Interviewer: What surface does this minibinder cover on its target, the methylated-DNA--protein-cysteine methyltransferase from Halomonas?

The target sequence is: MSHDTLDYYRPPDADALGLVLIRASAEGVTEIDFVDAETEPARPGPLTELAREQLAEYFAGSRRDFDLPLAPQGTDFQRRVWEALAGIPFGETRNYAELAEQLGSKGGQRAVGAANGRNPIAIVVPCHRVIGSDGRMTGYAGGIGRKRWLLAFEAGEVPMLLG

The starting binder is: MSLPELRRRLRELVEELKHVREELGRVIERQEQLLEEAERVEREGGEGERRRMREEYARRHAELMREAEPIRREIRALARQIEEVREAMARA

Designer: Its two helices lie across an acidic patch, around target Asp13, Asp15 and Asp36, and a helical stretch where target Arg148 and Glu157 sit among nonpolar residues such as Ala152 and Leu161. All structures and binding effects here are computed, not measured.

Interviewer: Call the best binder so far the template. What happens when the starting one takes Lys18→Arg and Leu64→Phe?

Designer: Predicted affinity falls. Lys18, on the first helix, only grazes target Asp36, and Leu64, on the second, has no steady target contact. The variant has no reliable pose, and those sparse contacts don't explain the loss.

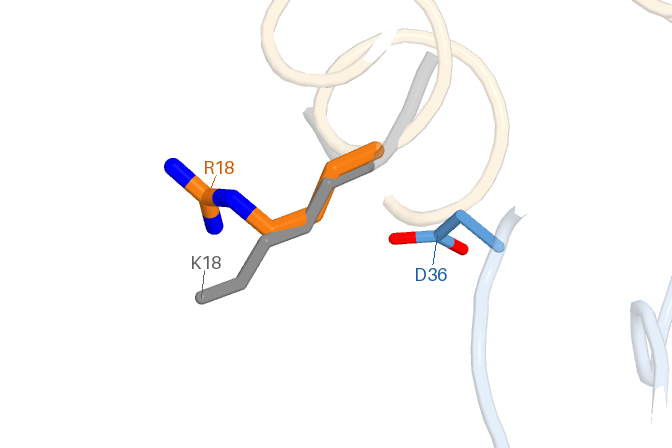
Lys18→Arg near target Asp36, with the old side chain gray, the new one orange and the target blue. The close-ups each come from a single predicted structure, whose polar contacts are dashed; the text counts only contacts that most of the models share.

Interviewer: What about Gly25→Tyr, on the first helix?

Designer: A large predicted loss. Gly25 lightly touches target Gly145, and the tyrosine variant cannot be placed with confidence. There is probably no room for a ring so close to the target.

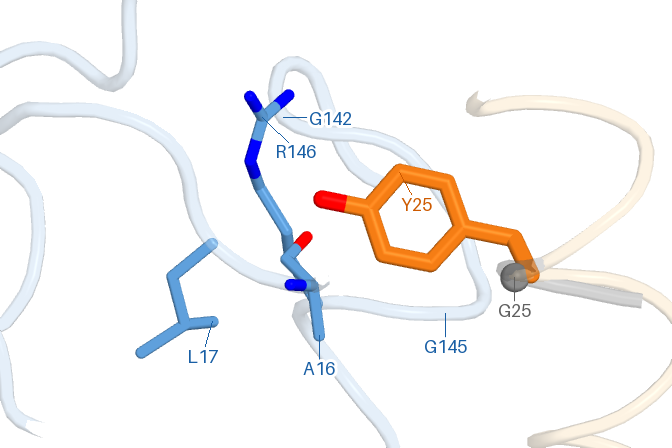
Gly25→Tyr overlaid on the template's pose, near target Ala16, Gly145 and Arg146.

Interviewer: And Gln33→Leu with Arg72→Lys?

Designer: The predicted effect is strongly negative. Gln33 only brushes target Arg148, but Arg72, on the second helix, forms salt bridges with target Asp13 and Asp15 and hydrogen-bonds to the backbone of target Leu161. No dependable pose remains. Lysine may be unable to span those partners, though neither swap is tested alone.

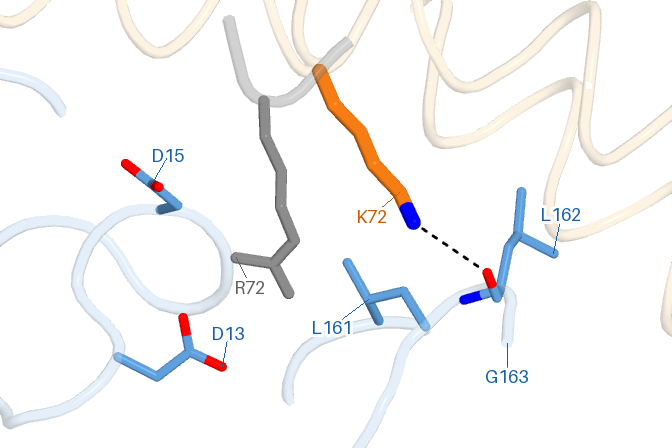
Arg72→Lys with target Asp13, Asp15 and Leu161.

Interviewer: How does Gln33→Ile with Glu39→Asp fare?

Designer: It is less likely to bind, by the model, and its placement is uncertain. Isoleucine removes a polar group near target Arg148, while aspartate keeps a negative charge at a position close to target Glu157. Either swap could be responsible.

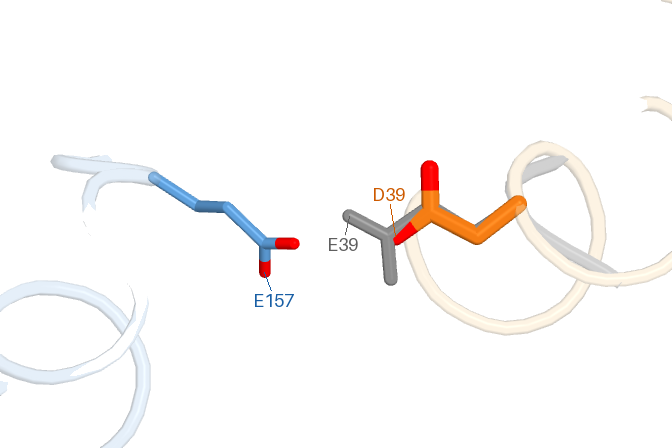
Glu39→Asp overlaid on the template's pose, near target Glu157.

Interviewer: What does Arg21→Asn do?

Designer: Predicted affinity falls sharply. From the first helix, Arg21 hydrogen-bonds to the target backbone at Ala14, Asp15 and Asp36, and forms a salt bridge with that same Asp36. The variant finds no convincing pose, presumably because short, neutral asparagine cannot rebuild this network.

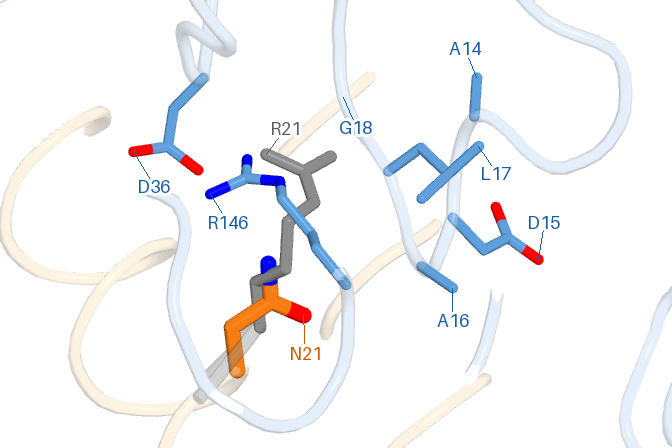
Arg21→Asn overlaid on the template's pose, among target Ala14, Asp15 and Asp36.

Interviewer: And Leu17→Val, a helical turn away?

Designer: The predicted loss is large. Leu17 rests against target Asp36, and with valine the binder's position becomes uncertain. Valine is shorter and less suited to helices, so either reach or helix stability may suffer.

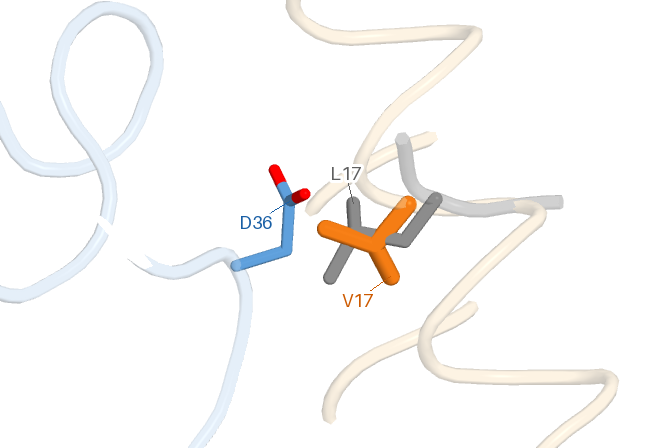
Leu17→Val overlaid on the template's pose, beside target Asp36.

Interviewer: What about Arg21→Leu?

Designer: That variant is far less likely to bind, by the model, and has no trustworthy pose. Leucine removes a positive charge near target Arg146, but its side chain offers no hydrogen bonds or salt bridge. Arginine's polar contacts seem to outweigh any repulsion.

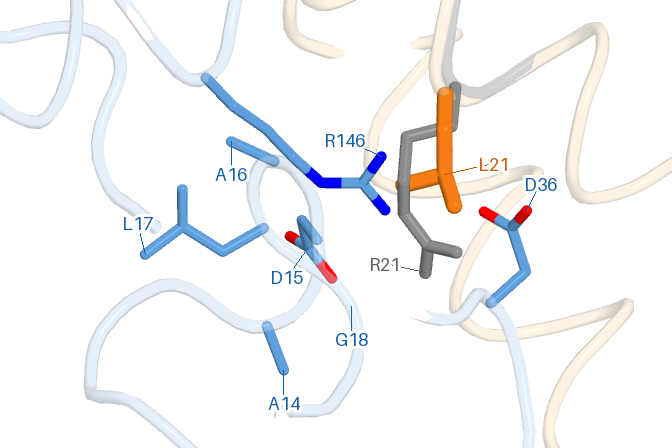
Arg21→Leu overlaid on the template's pose, among target Asp15, Asp36 and Arg146.

Interviewer: How about Glu29→Asp?

Designer: A strongly negative predicted effect. Glu29, on the first helix, lies against target Arg148 and forms a salt bridge with it. The variant cannot be placed reliably. Aspartate keeps the charge but is one carbon shorter, which suggests that reach matters.

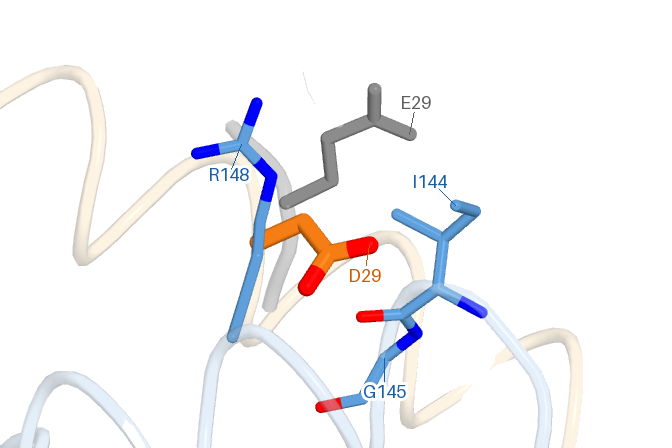
Glu29→Asp overlaid on the template's pose, near target Gly145 and Arg148.

Interviewer: And Gln33→Asp with Glu36→His?

Designer: Predicted affinity rises, and this variant becomes the template. Asp33 forms a salt bridge with target Arg148, which glutamine only skimmed. His36 lightly touches target Glu157, whereas binder Glu36 had no steady contact. Better charge matching is a plausible reason, but the credit can't be divided between the swaps.

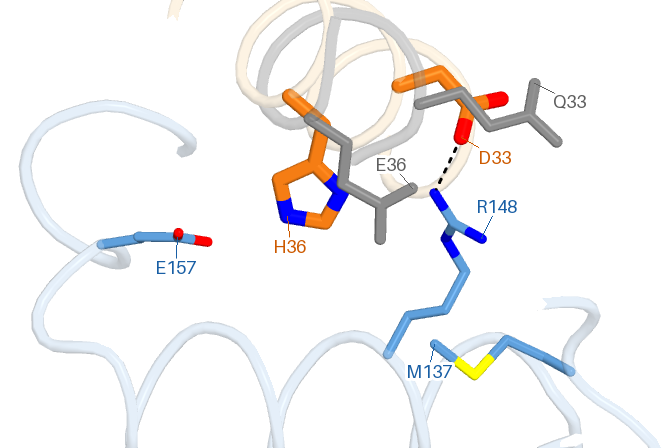
Gln33→Asp and Glu36→His with target Met137, Arg148 and Glu157.

Interviewer: On that template, what do Gln31→Asn and Ile82→Glu do?

Designer: They bring a predicted loss. Gln31 sits against target Leu161, while the shorter asparagine hardly reaches it or target Met160. On the second helix, Glu82 still contacts target Ala37, as isoleucine did, but brings a charge to that nonpolar side chain. Either could hurt, and packing also shifts around binder Lys18 and Arg21.

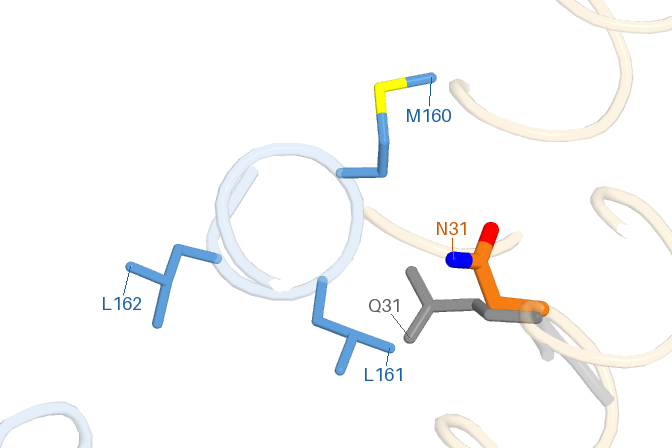
Gln31→Asn with target Met160, Leu161 and Leu162.

Interviewer: What about Val14→Tyr with Arg21→Lys?

Designer: Predicted affinity falls steeply, leaving no credible pose. Val14 only grazes target Ala37 and Thr39. Lysine keeps Arg21's charge but lacks its broad, hydrogen-bonding guanidinium group. That explanation fits the other losses at position 21, although the bulky tyrosine may contribute.

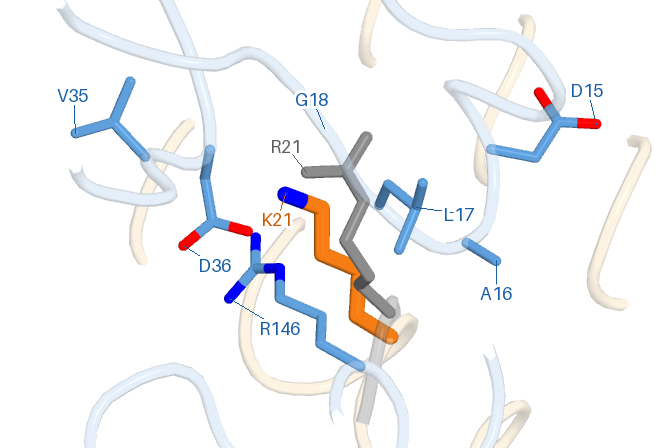
Arg21→Lys overlaid on the template's pose, among target Asp15, Asp36 and Arg146.

Interviewer: And Arg86→Lys, late in the second helix?

Designer: The predicted effect is positive, so the swap joins the template. Lysine keeps the hydrogen bond to the backbone of target Glu38 but gives up arginine's packing and salt bridge there. Elsewhere, binder Glu32 is no longer close to the like-charged target Glu157, and binder Gln31 loses its packing against target Leu161. These contacts don't clearly explain the gain.

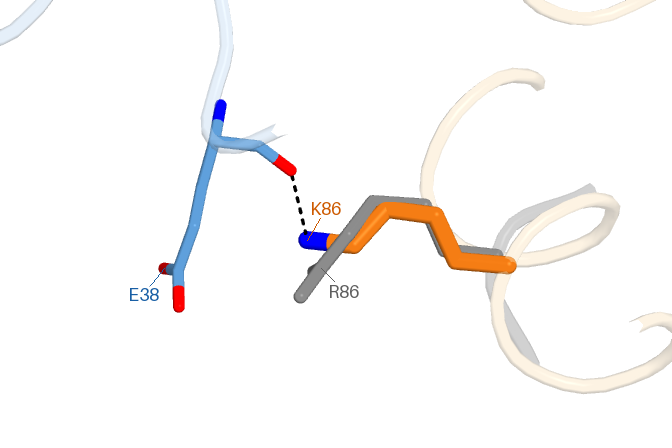
Arg86→Lys beside target Glu38.

Interviewer: What happens with Leu24→Gly?

Designer: A large predicted loss. Leu24, on the first helix, covers target Asp15 and Ala16, and without it the model settles on no clear pose. Glycine removes the packing side chain and probably loosens the helix too.

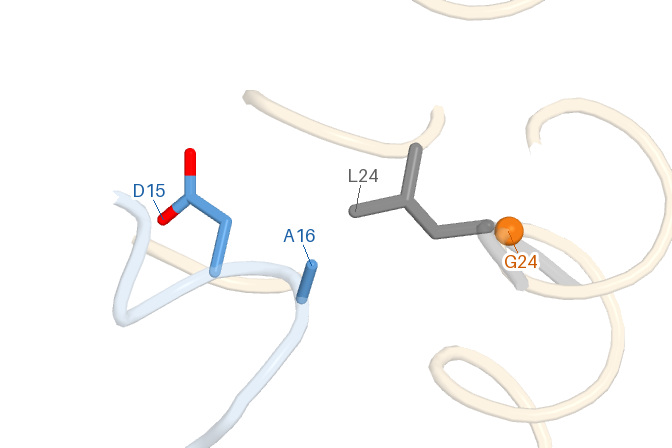
Leu24→Gly overlaid on the template's pose, beside target Asp15 and Ala16.

Interviewer: And Glu32→Ile, further along that helix?

Designer: A large predicted gain, and the template takes this swap. Glu32 lay against target Arg148 and Ala152, with a salt bridge to the arginine. Isoleucine loses the bridge, keeps the packing and also reaches target Leu161, which binder His61 now contacts too. This spot appears to reward nonpolar bulk more than charge.

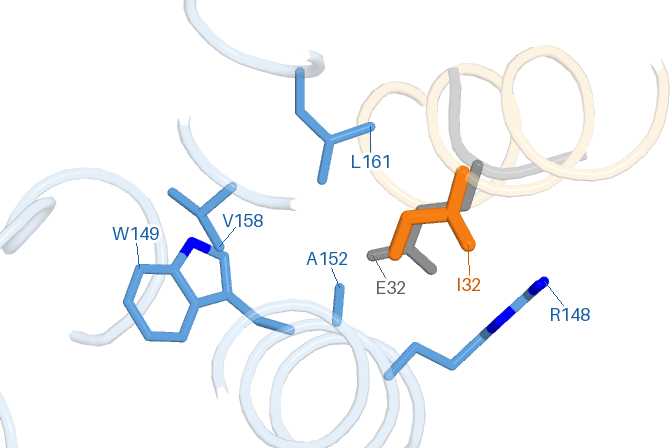
Glu32→Ile with target Arg148, Trp149, Ala152 and Leu161.

Interviewer: How does Leu17→Glu with His61→Arg fare?

Designer: By the model, it is much less likely to bind, and its pose is unresolved. Glutamate puts a negative charge where leucine met target Asp36. On the second helix, arginine puts a long, charged side chain where histidine met target Leu161. Either mismatch could account for the loss.

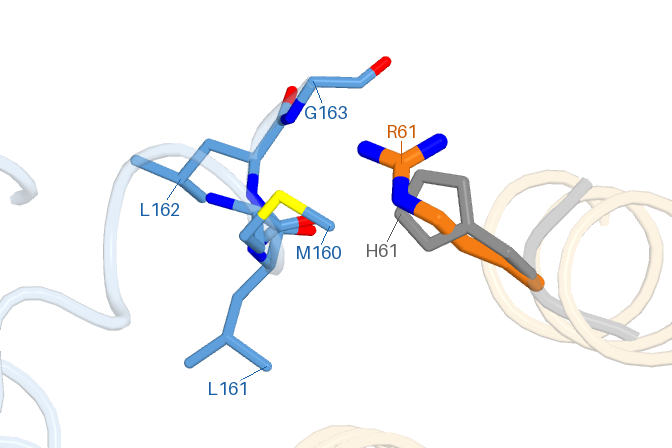
His61→Arg overlaid on the template's pose, near target Met160, Leu161 and Leu162.

Interviewer: What about Gln31→Met with Ile71→Leu?

Designer: Predicted affinity is about unchanged, so the template stays. Met31 packs against target Leu161, where glutamine hydrogen-bonded to its backbone, and binder position 71 has no steady contact either way. Binder Glu29 and His61 gain hydrogen bonds to the target backbone, so gains and losses may cancel.

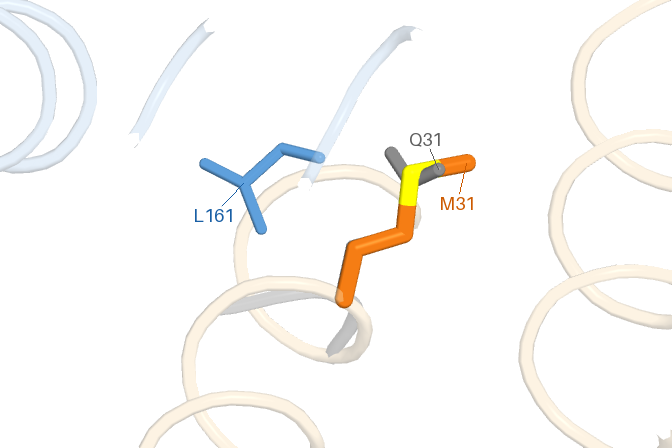
Gln31→Met beside target Leu161.

Interviewer: Which variant is best overall?

Designer: The one carrying Glu32→Ile, Gln33→Asp, Glu36→His and Arg86→Lys. It shows a large predicted gain over the start, with a confidently modelled interface.

Its sequence is: MSLPELRRRLRELVEELKHVREELGRVIERQIDLLHEAERVEREGGEGERRRMREEYARRHAELMREAEPIRREIRALARQIEEVKEAMARA

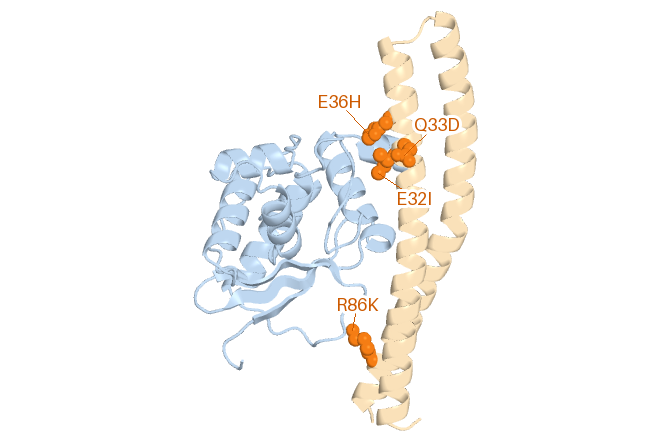
The final complex, with the target pale blue, the binder pale orange and side chains that differ from the start as orange spheres.

Interviewer: So what does this target want from a binder?

Designer: At the acidic patch, the predictions favor arginine at binder position 21, reaching the target backbone and target Asp36, flanked by leucines at 17 and 24. Binder Arg72 and Arg76 add positive charge against target Asp15, and lysine is preferred to arginine at binder position 86.

Along the helical stretch, they favor nonpolar Ile32 against target Ala152 and Leu161, with binder Leu35 and His61 also contacting that leucine. Acidic side chains suit the area around target Arg148: the binder's long Glu29, and its Asp33, whose benefit is seen only together with His36.

They argue against a bulky ring at binder position 25, shorter side chains at 17, 24 or 29, and replacing Arg21. Keeping a residue's charge or greasiness is not always enough, since its length and shape appear to matter too.